A nanobody against a DUF234 domain-containing protein

The target is a DUF234 domain-containing protein from Atopobiaceae, possibly a single domain of it.

Target sequence: MFEDACRQWFLWEVREGRLDVPPLEVGRWWGTNPVERCEEEIDIVLSRVDGELILGECKWNNRSVDANVLGVLKRRAELLPGGRDTQLFLFSKSGFERECRERALADGNVRLVDVGEML

Starting nanobody, numbered sequentially along the chain: QVQLQESGGGLVQAGGSLRLSCAASGSILRVIAMGWYRQAPGKQRELLASINLGGRTEYADSVKDRFTISRDNAKNTVYLQINSLKPEDTAVYYCNSFVLLDDGRYPQYWGQGTQVTVSS

The predicted pose of the binder on its target:
């Protein structure tokens, strides 16, 4: 699955020293959104030894990722204790729309990763 | 699986204090973070405070001067000291735990809640 490939890319980048994130574990989160009374999922959770989180969302489709995907990831992160102000990653098969890239640059805590970059 | 048990709620007069406790038990590889939420009748559940494995805390602005979260790492237990209580603090208080299981999953667990009632 693409999510598994994104998790393996994380582990590889850390091993190679290209990400300054000493991971303890990589997995996924799922839980209940008590406000909207629905299930939520975050595709990638990386827990660091110091207890900090890195969170990610993976999109494998033929459409560029828009800014709404980033907004949804941020909302989901806020549902977690300790998820506020954490580092966020978006992974895309088909790239990112201009407004998504602009918002990610402005936010400073968001990294966008294209599948071509993962090769 | 994982269970969360809250305790310490009750009836208290305005201006009073309570100490809430939440203990996590079960097959847990690691507790990543724990937090306290509350839900008043007719309102949405809100995050009040959290503490992570490294001891970093976060507080909602509405409570940060009156509430204090702490953790006993050895017991997988968090505490919420709630001071200077007001009638508007009346709510069910829920514990939440974000954990890592031995199969690599990161589930979130909720306690059943403990009622805090603040009388005038």
């Amino acid at each position: 699955m693409f999510e598994d490939a994104c998790r393996q890319w994380f582990l590889w980048e850390v091993r190679e020293g290209r990400l300054d994130v000493p991971p303890l574990e990589v997995g996924r989160w799922w839980g209940t959104n008590p406000v909207e009374r629905c299930e939520e999922e975050i595709d990638i959770v990386l827990s660091r030894v110091d207890g900090e989180l890195i969170l990610g969302e993976c999109k494998w489709n033929n459409r560029s990722v828009d800014a709404n995907v980033l907004g949804v990831l941020k909302r989901r992160a806020e549902l977690l204790p300790g998820g506020r102000d954490t580092q966020l990653f978006l992974f895309s098969k088909s790239g990112f729309e201009r407004e998504c890239r602009e918002r990610a640059l402005a936010d400073g805590n968001v990294r966008l990763v294209d599948v071509g970059e993962m090769l | 699986q994982v269970q969360l048990q809250e305790s310490g709620g009750g009836l208290v007069q305005a201006g009073g204090s309570l100490r809430l406790s939440c203990a996590a038990s079960g097959s847990i590889l690691r507790v990543i973070a724990m937090g306290w939420y509350r839900q008043a009748p007719g309102k949405q559940r809100e995050l009040l405070a959290s503490i992570n494995l490294g001891g970093r805390t976060e507080y909602a602005d509405s409570v940060k001067d009156r509430f204090t979260i702490s953790r006993d790492n050895a017991k997988n237990t968090v505490y919420l000291q709630i001071n200077s209580l007001k009638p508007e603090d009346t709510a069910v208080y829920y514990c939440n735990s974000f954990v890592l299981l031995d199969d690599g999953r990161y589930p979130q667990y909720w306690g059943q809640g403990t009622q805090v009632t603040v009388s005038s």

All structures and binding effects described here are predicted by computation, and none has been measured in a laboratory.

The first variant, A33F/G35L, enlarges two small residues in the nanobody's CDR1. A33 rests against P81 in a target loop, and G35 just grazes the same proline. The pair is predicted to diminish binding, so the starting sequence remains the working design. The variant has no reliably modelled complex. Crowding near P81 is a plausible cause, though the effects of the two mutations cannot be separated.

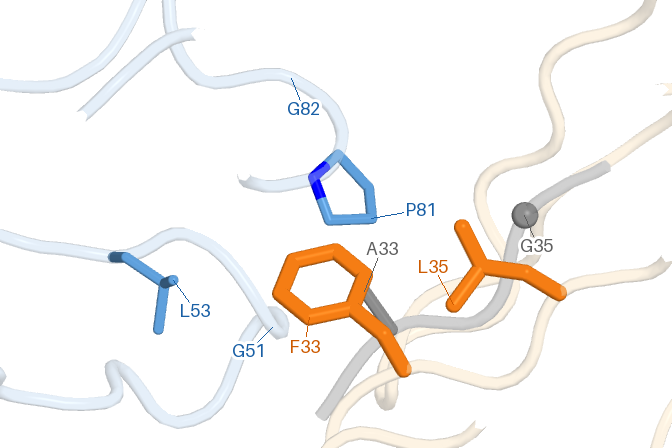
A33F/G35L near target G51, L53, P81 and G82, with old side chains in gray, new ones in orange and target residues in blue. In every panel, a dashed line is a polar contact in that particular model; the text follows the consensus of the predictions, so the two can differ.

I32Y/Q108L alters two binder loops at once. I32 in CDR1 lies against L53 on a target strand, and Q108 in CDR3 against target W29. Predicted binding diminishes, and the variant is set aside. Its position on the target is uncertain, and this result alone cannot show whether the larger ring at 32 or the loss of the amide at 108 is responsible.

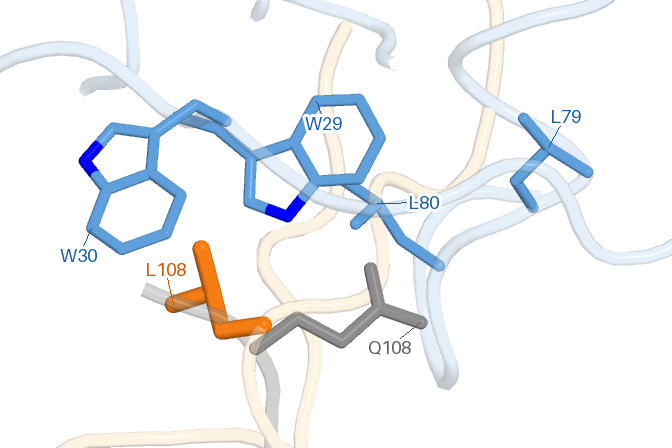
Q108L from the double variant, laid onto the working design's pose beside target W29, W30, L79 and L80.

I32H changes only the isoleucine that meets target L53. This mutation is predicted to diminish binding, and I32 stays. No dependable pose emerges, but a flat, polar imidazole is probably a poorer partner for leucine than a branched hydrocarbon is.

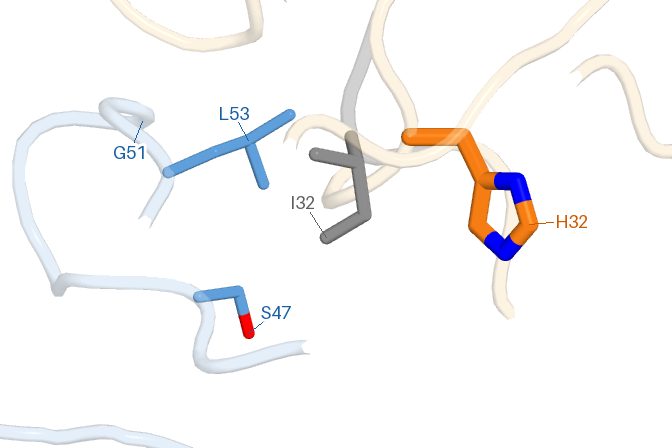
I32H laid onto the working design's pose, with target S47, G51 and L53.

Y59R puts a positive charge in CDR2, where the tyrosine only brushes target R84. Predicted binding is essentially unchanged, and the mutation is not kept. The arginine is just as marginal a contact, which suggests that this side chain matters little. Elsewhere, binder G54 and Y106 lose hydrogen bonds to the backbones of target D50 and S47, respectively, at no evident cost.

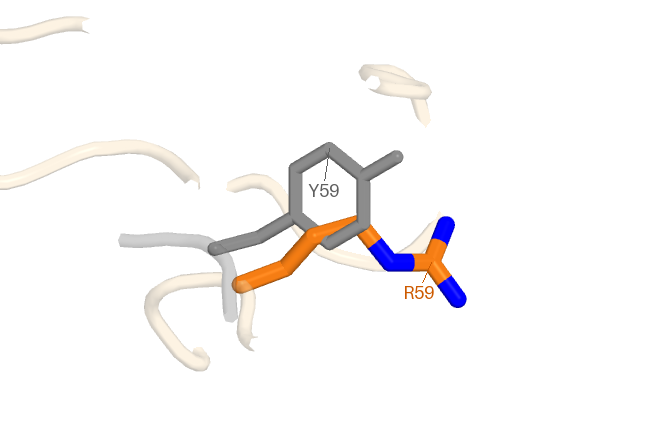
Y59R, with no target residue close enough to be drawn.

G35Y places a large aromatic side chain on the CDR1 glycine at the fringe of target P81. The change is predicted to diminish binding and is dropped. The nanobody can no longer be placed with confidence. Both variants that enlarge position 35 fare poorly, so there is likely little room here, whether against the target or within the nanobody's own fold.

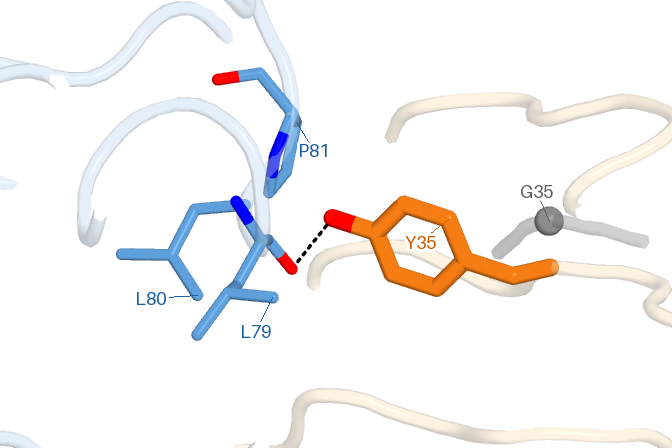
G35Y beside target L79, L80 and P81.

At the base of CDR3, N96I swaps an asparagine that leans on target P81 for a hydrophobic residue of similar size. It has little predicted effect on binding, so N96 is retained. The isoleucine still meets P81, while binder I32 loses its contact with target L53. A more hydrophobic side chain at 96 apparently brings no net advantage.

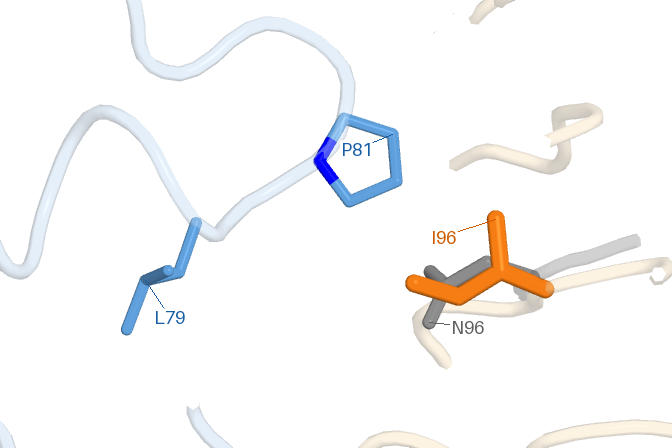
N96I with target L79 and P81.

R30G removes the CDR1 side chain that lies along target L24. Binding is predicted to diminish, and the arginine is kept. With no trustworthy pose, the reason can only be inferred. Arginine's long hydrocarbon stem can cover a leucine, whereas glycine offers no such surface and may also loosen the loop.

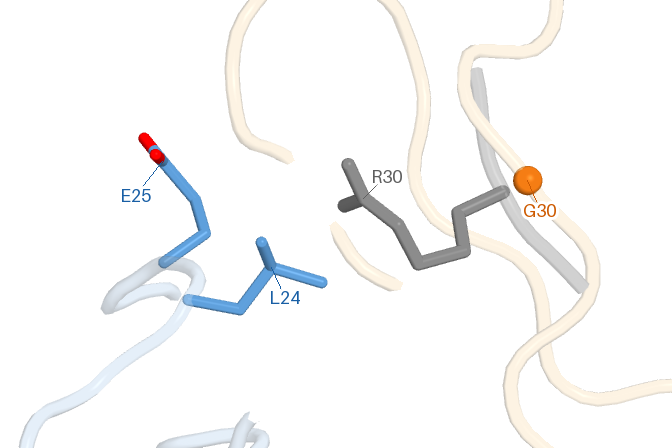
R30G next to target L24 and E25.

N52H alters a CDR2 asparagine that sits against target G51 and hydrogen-bonds to its backbone and to target E52. The histidine is predicted to diminish binding and is not adopted. Its contacts cannot be assigned reliably. Histidine can also form hydrogen bonds, but its larger ring may put the donor and acceptor out of register with this turn of the target.

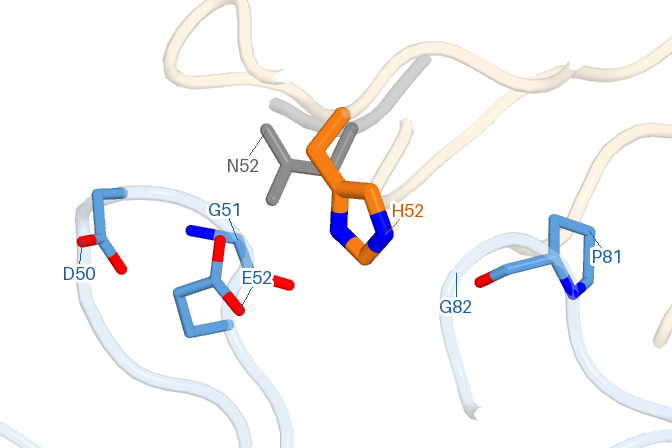
N52H among target D50, G51, E52, P81 and G82.

Further along CDR2, G54P replaces a glycine whose backbone hydrogen-bonds to the backbone of target D50. The prediction is diminished binding, and G54 remains. The variant has no well-defined bound arrangement. Proline lacks an amide hydrogen and cannot adopt many of glycine's backbone angles, and either property could upset the pairing of the two loops.

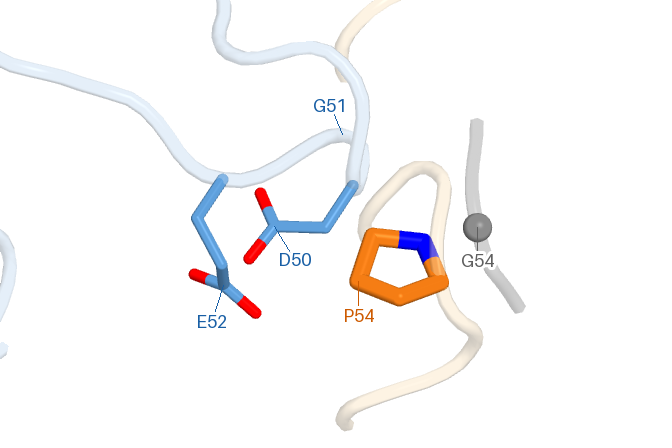
G54P opposite target D50, G51 and E52.

Y106I changes a CDR3 residue with an extensive footprint. The tyrosine lies across target G27, R28, W29, V45 and S47. It hydrogen-bonds to S47 and to the backbones of E25 and S47, and its own backbone pairs with that of R28. Isoleucine is predicted to diminish binding, so the tyrosine stays. No convincing complex is found, probably because a short, branched side chain cannot span these strands as a flat ring does.

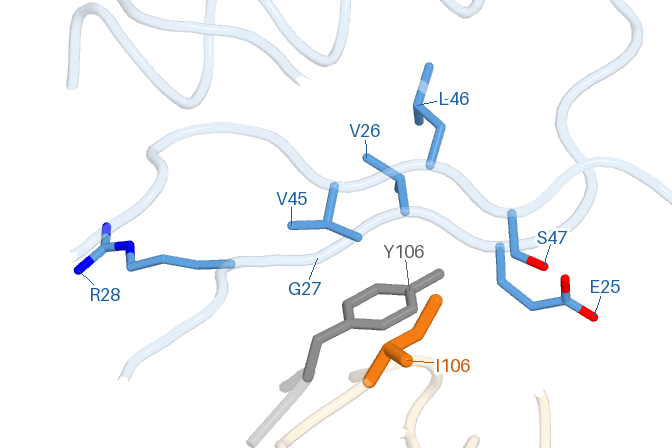
Y106I against target E25, V26, G27, R28, V45, L46 and S47.

G104Q adds a polar side chain to a CDR3 glycine that skims target V26, G27 and R28. Predicted binding holds about level, and the working design is unchanged. The glutamine makes only glancing contacts, now including target E25, so the position seems to have room but little to grip. Binder I32 also loses touch with target L53, and binder Y106 loses its hydrogen bond to the target S47 backbone.

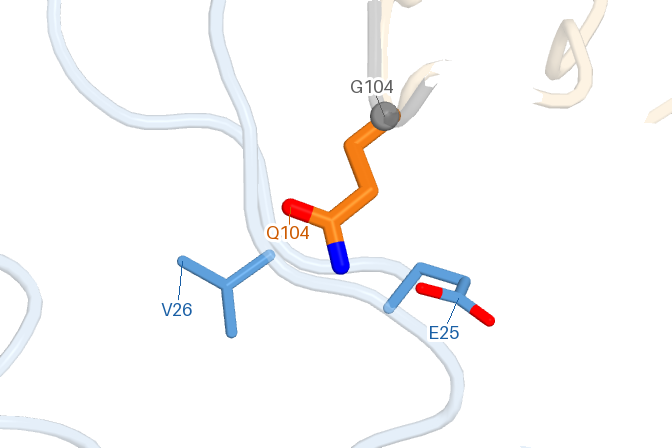
G104Q near target E25 and V26.

Q108F puts an aromatic ring in place of the glutamine that rests on target W29. The mutation is predicted to leave binding much as it was and is not carried forward. The ring contacts target L80 and P81 instead of W29, and binder I32 gains a contact with target G51. Trading one patch of surface for another may explain the even result.

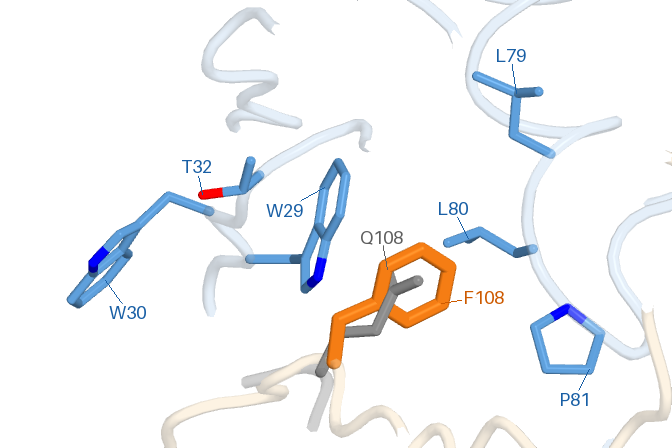
Q108F with target W29, W30, T32, L79, L80 and P81.

Q108L, this time alone, replaces the same glutamine on target W29 with leucine. It is predicted to boost binding greatly, and the variant becomes the working design. The leucine keeps W29 and also reaches target P81. Elsewhere, binder I32 gains target G51, binder Y37 loses its hydrogen bond to the target L79 backbone, and binder E58 comes near the like charge of target D85. Leucine seems to fit between tryptophan and proline better than polar glutamine or bulkier phenylalanine. The result also points to I32Y as the liability in I32Y/Q108L.

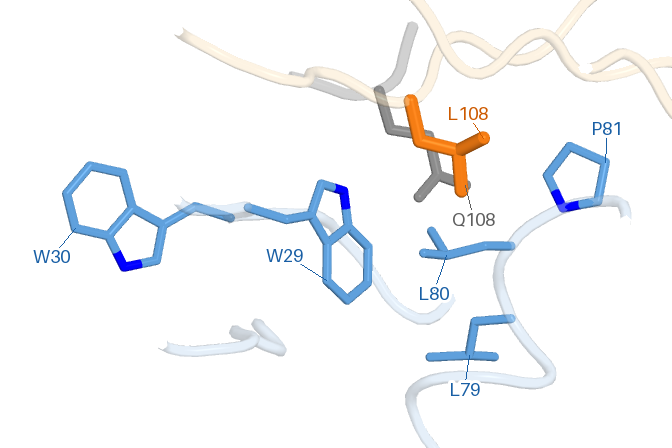
Q108L with target W29, W30, L79, L80 and P81.

I32L/N52A reshapes one side chain and truncates another. In the working design, binder I32 touches target G51 and L53, and binder N52 hydrogen-bonds to target E52. Together the mutations are predicted to diminish binding sharply, and neither is kept. The bound pose becomes uncertain. Alanine cannot make the side-chain hydrogen bond, and leucine's different branching may fit less well, but the share of each is unknown.

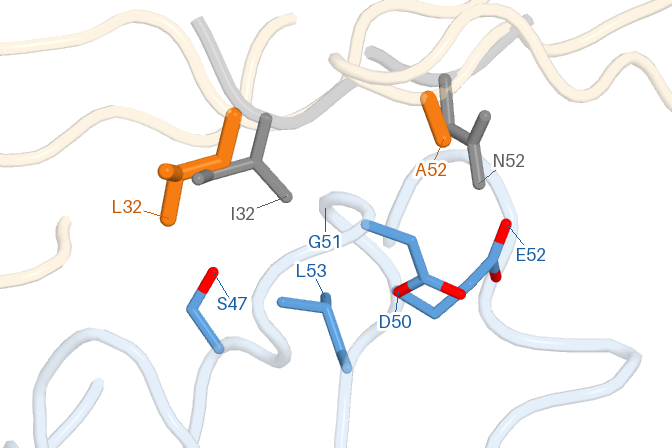
I32L/N52A beside target S47, D50, G51, E52 and L53.

L108P substitutes proline for the leucine that bridges target W29 and P81. Predicted binding diminishes steeply, so L108 stays. The complex cannot be modelled with any assurance. Although proline is nonpolar, it has a shorter reach and constrains the backbone, so it probably gives up the leucine's packing and may distort CDR3.

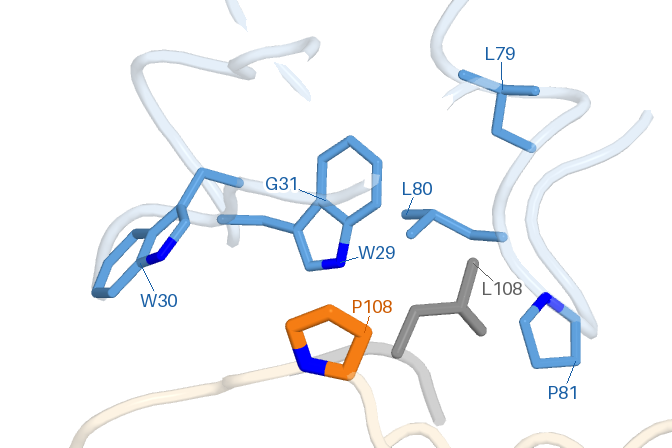
L108P near target W29, W30, G31, L79, L80 and P81.

P107N changes the neighboring CDR3 proline, which in the working design has only a faint contact with target W29. This mutation is predicted to boost binding and joins Q108L in the working design. The asparagine hydrogen-bonds to W29, and binder Y106 gains packing against target R28. The benefit may come from the new polar contact, from a freer backbone that lets the loop settle, or from both.

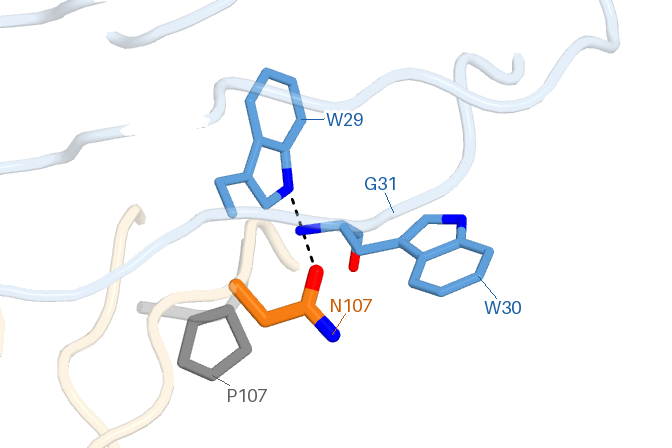
P107N with target W29, W30 and G31.

L100V/Y106F trims two CDR3 side chains. L100 lies against target E25, while Y106 covers target G27, R28, W29, V45 and S47 and hydrogen-bonds to E25, R28 and S47. The pair is predicted to boost binding, and both mutations are carried forward. V100 still meets E25, and F106 lies over target E25, V26, G27, V45 and S47 without the tyrosine's hydrogen bonds. Binder R30 gains hydrogen bonds to the backbones of target R48 and V49, while binder N107 loses its bond to W29. The hydroxyl therefore appears dispensable in this setting, although neither mutation can be credited alone.

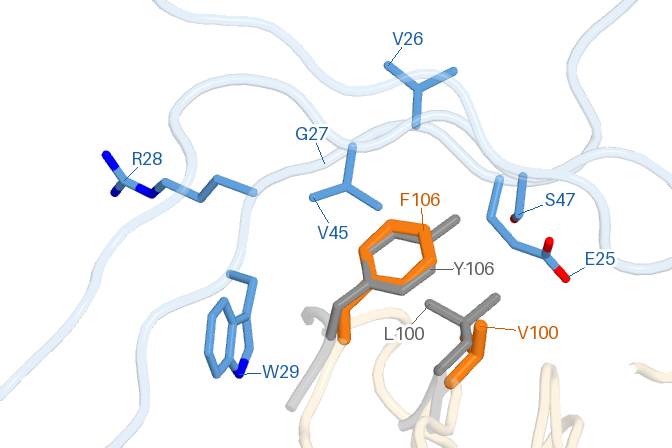
L100V/Y106F with target E25, V26, G27, R28, W29, V45 and S47.

F106N exchanges the ring that covers target E25 to G27, V45 and S47 for a small amide. It is predicted to diminish binding markedly, and F106 is retained. The asparagine makes only slight contact with target G27, R28 and V45. Binder R30 loses its hold on target L24, R48 and V49, although binder N96 gains a hydrogen bond to the target L79 backbone. As with Y106I, the likely problem is the missing ring, which may also help to seat the neighboring CDR1.

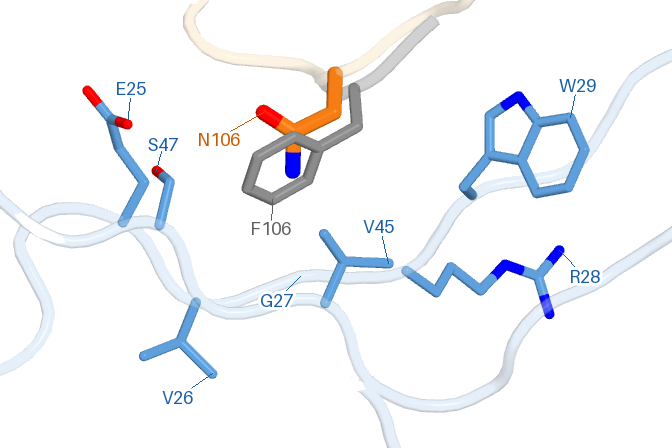
F106N with target E25, V26, G27, R28, W29, V45 and S47.

R30K/L108M makes two conservative exchanges. Binder R30 lies on target L24, forms a salt bridge with E25 and hydrogen-bonds to the backbones of R48 and V49, while binder L108 now rests on target W29. The combination is predicted to diminish binding strongly and is discarded. K30 keeps only the L24 contact, whereas M108 touches target W29, L79 and L80. Loss of the polar network around arginine's guanidinium group is a plausible cause, but a cost from the more flexible methionine cannot be excluded.

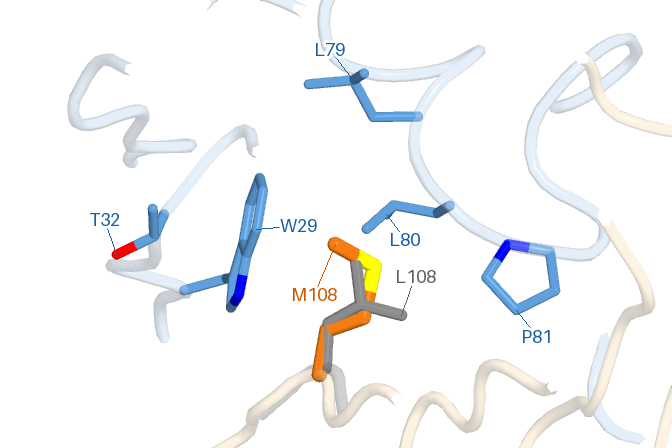
L108M from the double variant, with target W29, T32, L79, L80 and P81.

The best design overall is L100V/Y106F/P107N/Q108L. Its complex is modelled with confidence, and the mutations together are predicted to boost binding greatly over the starting nanobody.

Final sequence: QVQLQESGGGLVQAGGSLRLSCAASGSILRVIAMGWYRQAPGKQRELLASINLGGRTEYADSVKDRFTISRDNAKNTVYLQINSLKPEDTAVYYCNSFVVLDDGRFNLYWGQGTQVTVSS

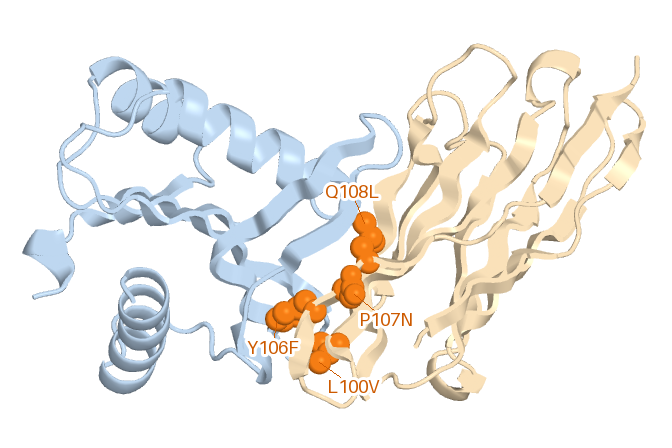
The whole final complex, with the target in pale blue, the binder in pale orange and the side chains that differ from the start as orange spheres.

Against this target, the predictions favor a CDR3 that lays well-fitted hydrophobic side chains over the strands and the loop around P81. Binder position 106 calls for an aromatic ring across target G27, V45 and S47, with phenylalanine doing best in the company of V100. At binder position 108, leucine is the preferred partner for target W29, and asparagine is favored over proline at 107. Binder F98, which is never varied, contacts target W29, V45, L53, L80 and P81 at the center of the modelled interface.

Around this core, the predictions favor keeping the original CDR1 and CDR2 contacts. Binder R30 combines packing on target L24 with polar bonds to E25, R48 and V49, and binder I32 supplies a branched aliphatic partner for target L53. Binder N52 and G54 hydrogen-bond to the target's turn from D50 to E52, while the untested R56 and E58 form salt bridges with target E52 and R84, respectively. The changes tried at binder positions 59, 96 and 104 make little difference. The predictions weigh against bulk around binder positions 33 and 35, rings at 32 or 52, proline at 54 or 108, and loss of either the arginine at 30 or the aromatic ring at 106.